# Tracing a minibinder's interface with phage recombination protein Bet

The target was phage recombination protein Bet, possibly a single domain of it: MNREKLTELYKKYDLTADDVFKHQHYVIITRQGIDKIQAIEKIHISYKVIKCEPNFAVFQAYATKEDASVETFGSALKGDNYKDGNCNSWYVAEMAEKRAMSRAVLKLTGFYELGVFGEDESDSFKK

The starting design was a 63-residue minibinder: NKLEDLRETAESMEGYARIIPSLIEELEKAGGAEAKEVRRKLRRSVRFFGILQDIFQQQFAEL

Predicted starting complex, target first:
């Protein structure tokens, strides 16, 4: 992991110990931290509902800032465990939206290339 | 190794689970600005516990 670049980003977005969680190889930005980044970069996000069912949702996020844009997807499938689904809450549309948003913000700002995920991206917490 | 990672994640969860009751007690006694700060710490601890639980479930599923 490029610690110098990560530290530079933390300073840029005023991320504090309340905004960043570290465990083992995971570096995770909280919802509060994602909101800070989005606000400072003035990122505009629009959504498209790809799928929205009682137990399954897929949202597309289209995010832009001054000099870049990105498209991401978030999904939530309600299951009892991570083999049956990627979400244990019935609020699948909200989860899918937040996952798509978090990915978009972190991709546009260079965190994603450093292996940093948002708190809502639990479906991406892989080795 | 995967079992050591799983154990460490569980131990971290235990740490947060241990301090949360004391923060709740502190919040019950706090007022004004003190209550706001204790509420912030409690919210942070609960949130980090939740993140660890997600990590634990992922690690357990990969055994």
């Amino acid at each position: 992991m490029n610690r110098e670049k990560l530290t530079e980003l933390y300073k840029k977005y005023d991320l504090t110990a309340d905004d960043v969680f570290k465990h083992q190889h995971y570096v995770i930005i909280t919802r509060q931290g994602i909101d800070k980044i989005q606000a400072i970069e003035k990122i505009h996000i629009s959504y498209k509902v790809i799928k929205c069912e009682p137990n399954f949702a897929v949202f597309q996020a289209y995010a832009t800032k001054e000099d870049a844009s990105v498209e991401t997807f978030g999904s939530a499938l309600k299951g009892d465990n991570y083999k049956d689904g990627n979400c244990n809450s019935w609020y699948v549309a909200e989860m899918a939206e937040k996952r798509a948003m978090s990915r978009a913000v972190l991709k546009l700002t260079g965190f994603y290339e450093l292996g940093v995920f948002g708190e809502d991206e639990s479906d991406s917490f892989k080795k | 190794n995967k079992l050591e990672d799983l154990r460490e994640t569980a131990e971290s969860m235990e740490g947060y689970a241990r301090i949360i009751p004391s923060l709740i007690e502190e919040l019950e006694k706090a007022g004004g600005a003190e209550a706001k700060e204790v509420r912030r710490k409690l919210r942070r601890s609960v949130r980090f516990f939740g993140i660890l639980q997600d990590i634990f479930q992922q690690q357990f599923a990969e055994l």

All structures and binding effects described here were computed, and only experiments could confirm them.

## The middle of helix 2

Trial 1 combined I51T and I55L in the binder's second helix and gave a large predicted loss relative to the starting design. Binder I51 had packed against target F21, I28 and E119, and binder I55 against target H23, Y26 and F125. The variant could not be placed reliably on the target. Threonine is smaller and more polar than isoleucine, while leucine branches at a different carbon, so either mutation could have spoiled the fit.

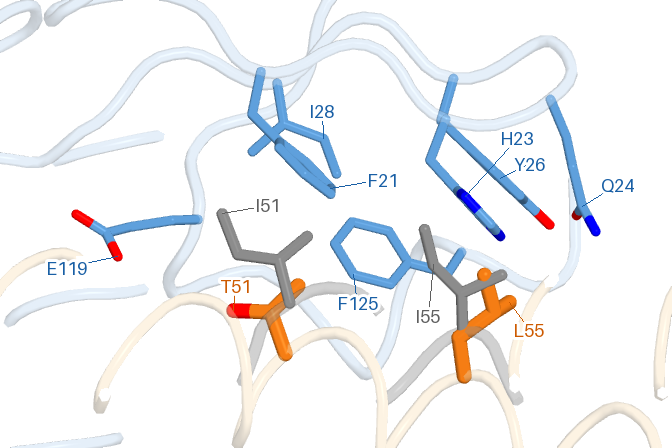
I51T and I55L are shown with old side chains in gray, new ones in orange, and target residues, including F21, Y26, I28 and F125, in blue. Dashes in these pictures mark polar contacts in a single prediction; a bond that most other predictions lack is treated as absent in the text.

Trial 2 paired Y16L in helix 1 with I55W, and the result was a large predicted loss. Binder Y16 had only grazed target F21, whereas binder I55 had lain among three of the target's rings. No dependable binding arrangement emerged. Tryptophan may have been too bulky for that space, although its effect could not be separated from that of Y16L.

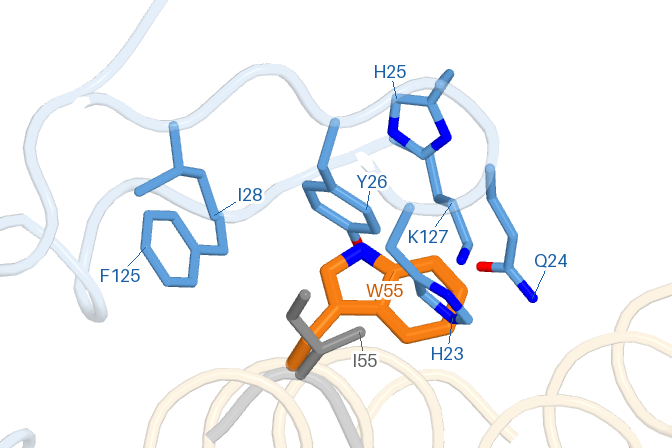
I55W is overlaid on the earlier design's pose, near target H23, Y26, I28 and F125.

In trial 3, R47Y alone produced a large predicted loss. Binder R47 had rested against target T30 and E119 and formed a salt bridge, a pairing of opposite charges, with the latter. With tyrosine there, the binder's placement became uncertain. A rigid, neutral ring probably could not replace arginine's flexible reach and positive charge beside an acidic residue.

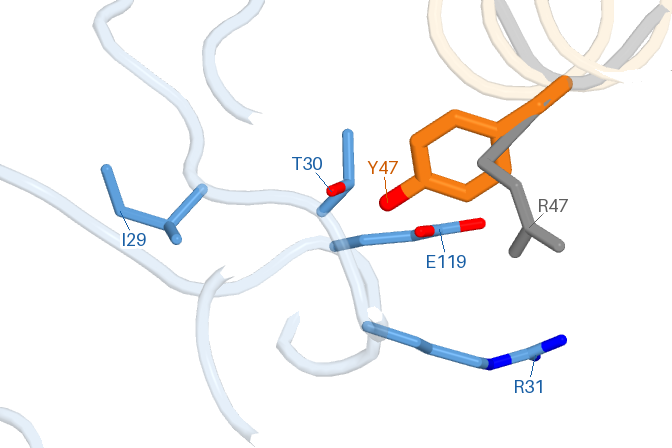
R47Y is superimposed on the earlier design's pose beside target T30, R31 and E119.

## Along the contact face of helix 2

Trial 4 introduced Q58V near the end of helix 2 and gave a large predicted gain. Binder Q58 had packed against target Y82 and hydrogen-bonded to the backbone of target S122. Valine gave up that bond, kept the Y82 contact and added target F125 and K126. A compact nonpolar group plausibly suited the two aromatic rings and the hydrocarbon stem of the lysine. Hydrogen bonds can be worth less than they appear, because their partners must first shed water. This variant became the best design so far, and Q58V was carried forward.

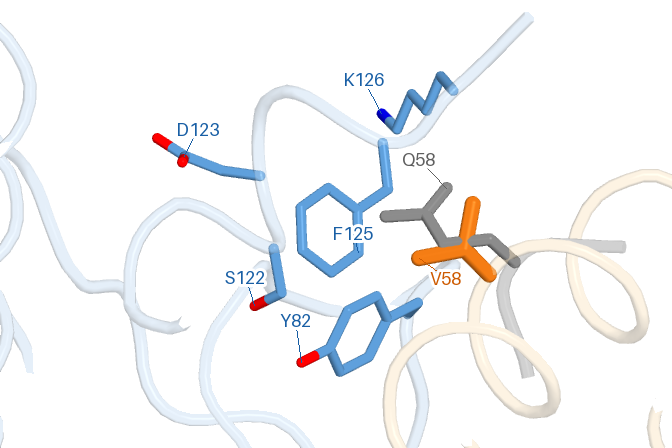
Q58V is shown among target Y82, S122, F125 and K126.

Trial 5 made R44S and I51W together, at a large predicted loss against the new best. Binder R44 had touched target D18 and formed a salt bridge with it, but serine made no lasting contact. Tryptophan kept the target partners of I51 and added S122. Elsewhere, binder Y16, R40 and R47 lost their packing against target F21, D18 and T30, respectively. The large ring may have pushed neighboring surfaces apart, though R44S could also have contributed.

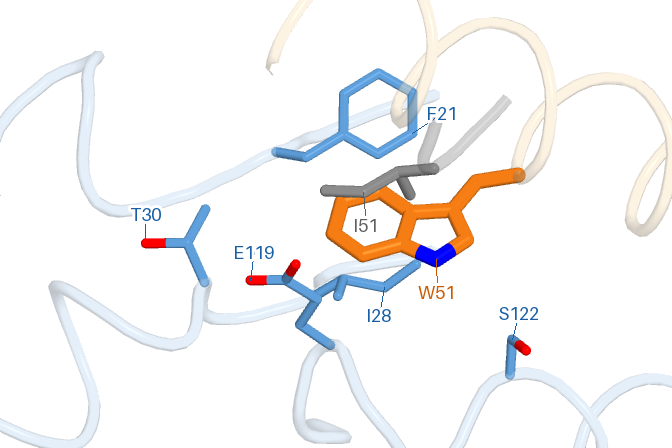
I51W is shown with target F21, I28, E119 and S122.

For trial 6, F48Y and I55K together brought a large predicted loss. In the best design so far, binder F48 lay against target F21, and binder I55 contacted target H23, Y26, I28 and F125. The variant yielded no trustworthy model of the complex. Burying lysine's charge in a largely nonpolar patch was a likely cost, but the hydroxyl added at position 48 could not be ruled out.

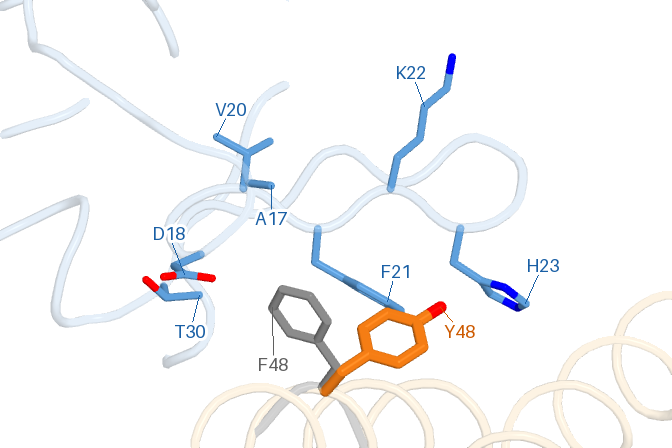
F48Y is laid onto the earlier design's pose near target D18, F21 and T30.

## Helix 1 and positions 44 to 58

Trial 7 tested E28A in helix 1 and left predicted binding about the same. Neither the glutamate nor the alanine made steady contact with the target, which probably explained why removing the charge mattered so little. The mutation was not kept.

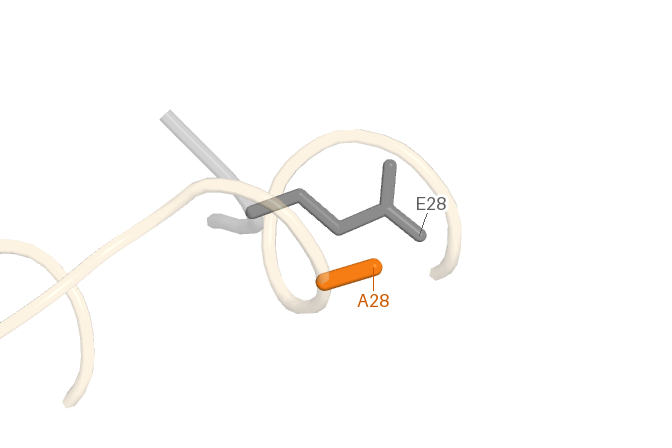
E28A is shown on the binder, with no target residue near enough to draw.

Trial 8, F48E, led to a large predicted loss. The binder ring that had met target F21 was gone, and no reliable bound position was found. Glutamate's charged group favors water and would be a poor partner for the face of a phenyl ring. Repulsion from nearby target D18 may have added to the cost.

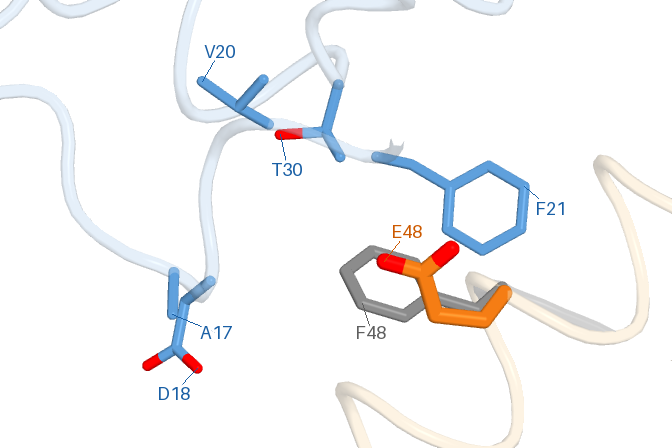
F48E is overlaid on the earlier design's pose beside target D18, V20 and F21.

In trial 9, V58L gave a predicted loss. Leucine still reached target Y82 and F125 but no longer touched K126, and binder Y16 lost its packing against target F21. Since both valine and leucine are nonpolar, the difference suggested that shape mattered here, with the shorter side chain fitting better. Valine stayed.

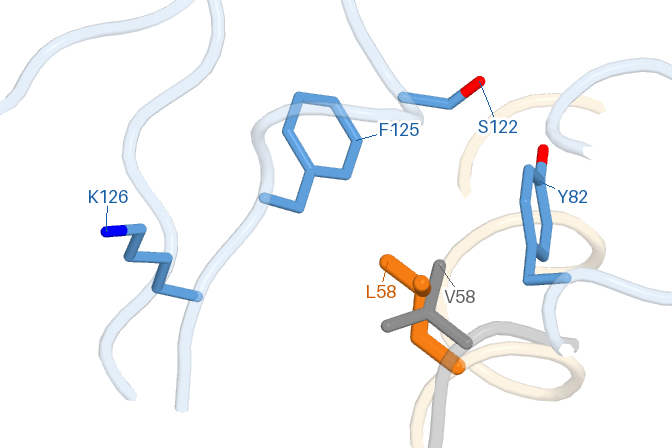
V58L is shown next to target Y82, F125 and K126.

Trial 10 made R44V, with essentially no predicted change. Valine stayed in contact with target D18 without forming a salt bridge. Binder F48 gained contacts with target D18 and T30, while binder R40 stopped packing against D18. Either the salt bridge at position 44 contributed little, as is common for those exposed to water, or the new packing offset its removal. R44 was retained.

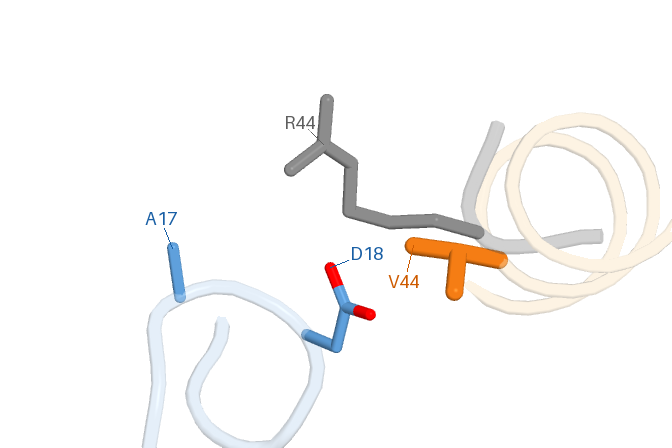
R44V is shown beside target A17 and D18.

Trial 11 tested I55T by itself and returned a large predicted loss. Isoleucine had spanned target H23, Y26, I28 and F125, whereas the threonine variant had no well-defined placement. Both side chains branch next to the backbone, but threonine is shorter and carries a hydroxyl. This site therefore seemed to need nonpolar bulk, although the paired trials with leucine and tryptophan left open whether anything could replace isoleucine.

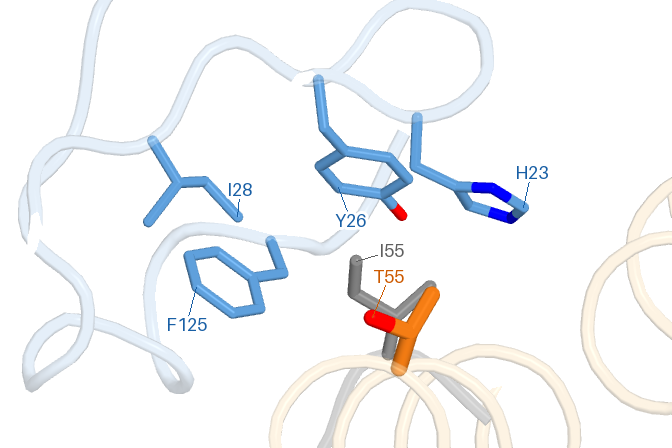
I55T is superimposed on the earlier design's pose among target H23, Y26, I28 and F125.

With F48P in trial 12, predicted binding was about unchanged. Proline still touched target F21, although binder Y16 and R40 lost their packing against target F21 and D18, respectively. Read alongside F48E, this suggested that a nonpolar contact could suffice at position 48 without an aromatic ring. Proline lacks the backbone hydrogen needed for regular helical bonding, so its apparent tolerance deserved caution. It was not carried forward.

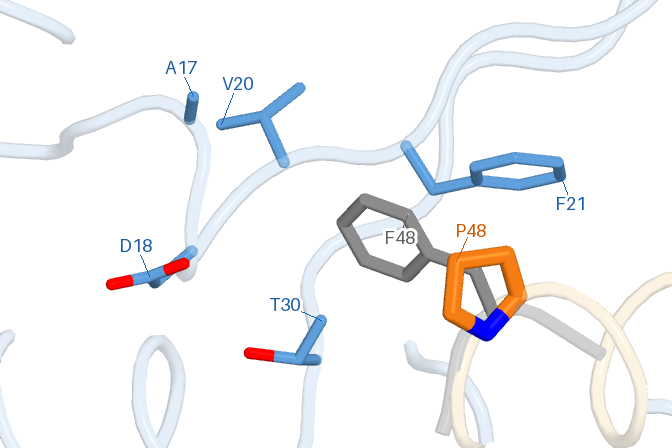
F48P is shown with target D18, V20, F21 and T30.

## Both helices, around target F21, H23 and Y82

Trial 13 combined S12A and E14R in helix 1 and was roughly neutral in the prediction. Binder position 12 only brushed target H23, as either serine or alanine, and position 14 had no persistent target contact with either charge. Little changed at the interface, and the pair was not adopted.

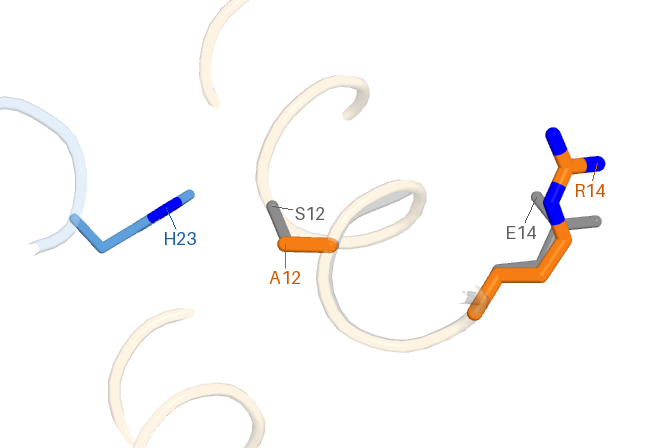
S12A and E14R are shown with target H23.

Trial 14 joined Y16I with Q57V and resulted in a predicted loss. Binder I16 no longer reached target F21 as the tyrosine had. In helix 2, V57 kept the contact with target Y82, but its neighbor V58 lost its own contact with that ring. Either change in packing could have mattered, so the pair did not show whether valine suited position 57 as it had position 58.

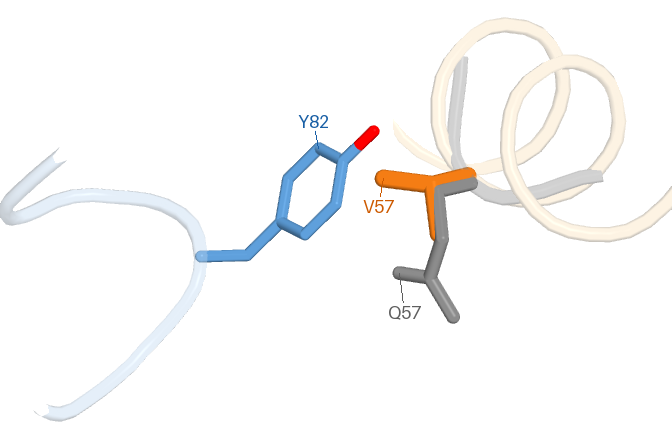
Q57V is shown beside target Y82, with the old binder laid onto the new pose.

Trial 15, I51L, also registered a predicted loss. Leucine contacted the same target residues as isoleucine, F21, I28 and E119, while binder Y16 lost its packing against F21. The two side chains contain the same atoms, so the position of the branch presumably affected how snugly they fitted. Keeping the same partners did not guarantee equally good packing.

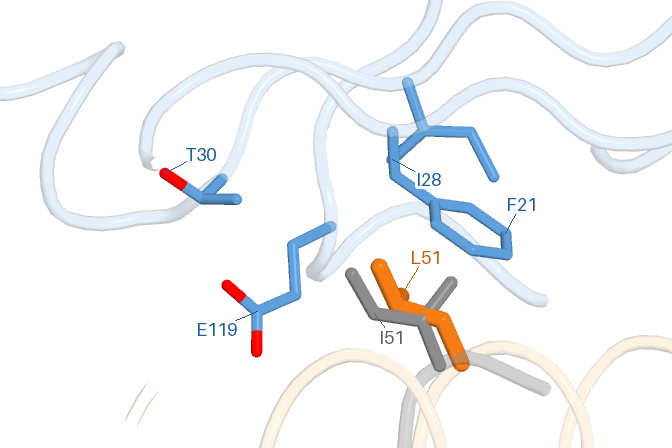
I51L is shown among target F21, I28, T30 and E119.

In trial 16, S12Y and F48M produced a large predicted loss. Binder Y12 packed against target H23, which serine had scarcely reached, and binder M48 maintained contact with target F21. However, binder Y16 lost target F21, and binder V58 lost target K126. The bulkier residue at position 12 may have shifted the binder, or the flexible methionine may have fitted less well. Neither mutation was tested alone.

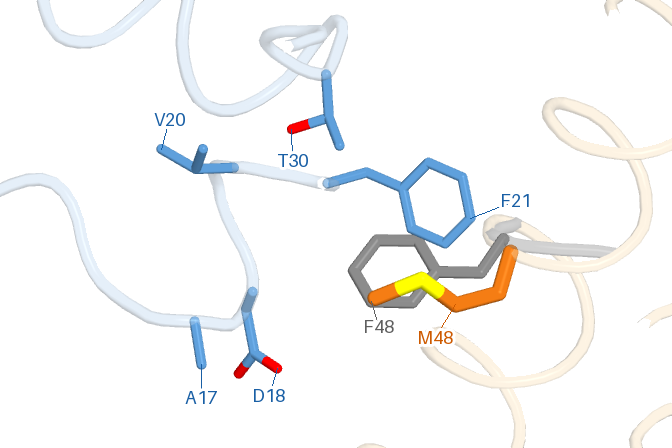
F48M is shown near target D18, V20, F21 and T30.

Trial 17 placed D54W in helix 2, and the outcome was a predicted loss. Aspartate had lain against target S122 and F125, and tryptophan kept both while adding target Y82 and N86. Binder F48 also gained target T30, but binder I55 lost target F125 and binder R40 no longer packed against target D18. The large ring may have made its new contacts at the expense of more valuable packing by I55.

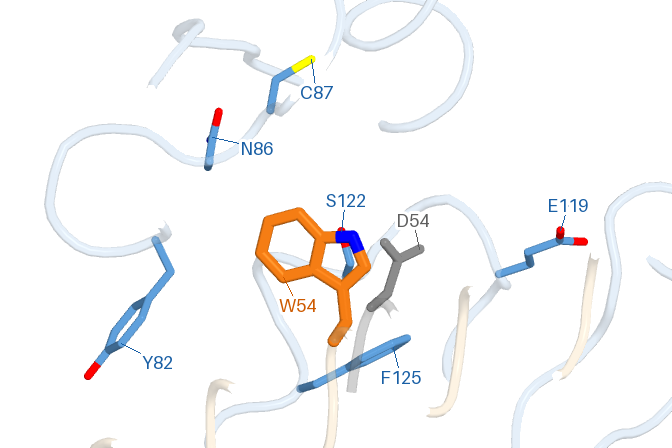
D54W is shown with target Y82, N86, S122 and F125.

Trial 18 paired S12A with I19E in helix 1 and gave a predicted gain. Binder position 12 still only skimmed target H23, position 19 had no steady target contact before or after, and binder Y16 lost its packing against target F21. The contacts did not explain the improvement. S12A had been neutral alongside E14R, which hinted at a role for I19E, but no variant isolated it. Both mutations were kept.

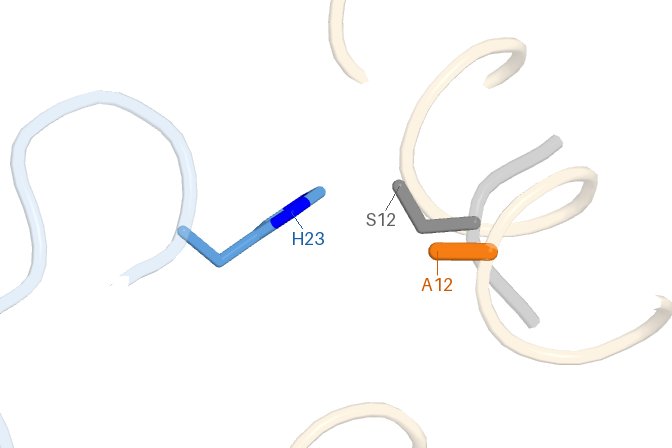
S12A is shown next to target H23.

## The interface as a whole

The best design of the series carried S12A, I19E and Q58V, and showed a large predicted gain over the start, with a confidently modelled interface.

Its sequence was: NKLEDLRETAEAMEGYAREIPSLIEELEKAGGAEAKEVRRKLRRSVRFFGILQDIFQVQFAEL

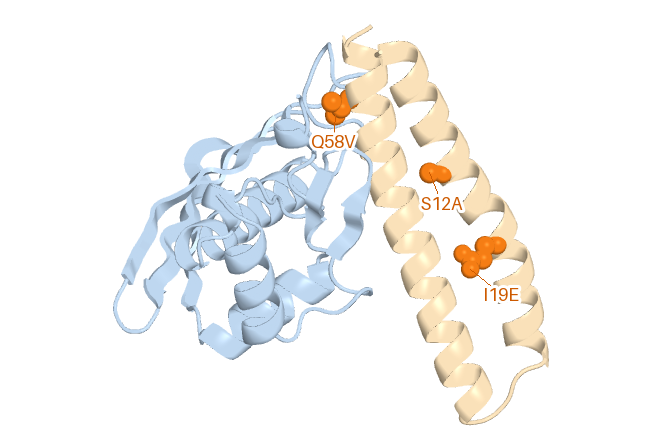
The whole final complex is shown with the target in pale blue, the binder in pale orange, and the side chains changed by S12A, I19E and Q58V as orange spheres.

The predictions favored a binder whose second helix presented closely fitting nonpolar side chains. Isoleucine was preferred at binder position 51, against target F21, I28 and E119, and at position 55, against target H23, Y26, I28 and F125. At binder position 58, valine met target Y82, F125 and K126 and outperformed both glutamine and leucine. Position 48 appeared to need a nonpolar partner for target F21. Arginine was favored over tyrosine at position 47, although in the final model it packed against target T30 and E119 without the original salt bridge.

Polar contacts surrounded this center. Binder D5, T9 and Q59 hydrogen-bonded to target Q24, and binder R40 and R44 formed salt bridges with target D18. Of these positions only 44 was varied, and it tolerated valine.

The predictions argued against glutamate at position 48 and threonine at 55, and every variant with tryptophan at 51, 54 or 55 fared worse, though only D54W was tested alone. Overall, they favored matching the shape of the target's aromatic patches with moderately sized nonpolar side chains over adding bulk to touch more residues.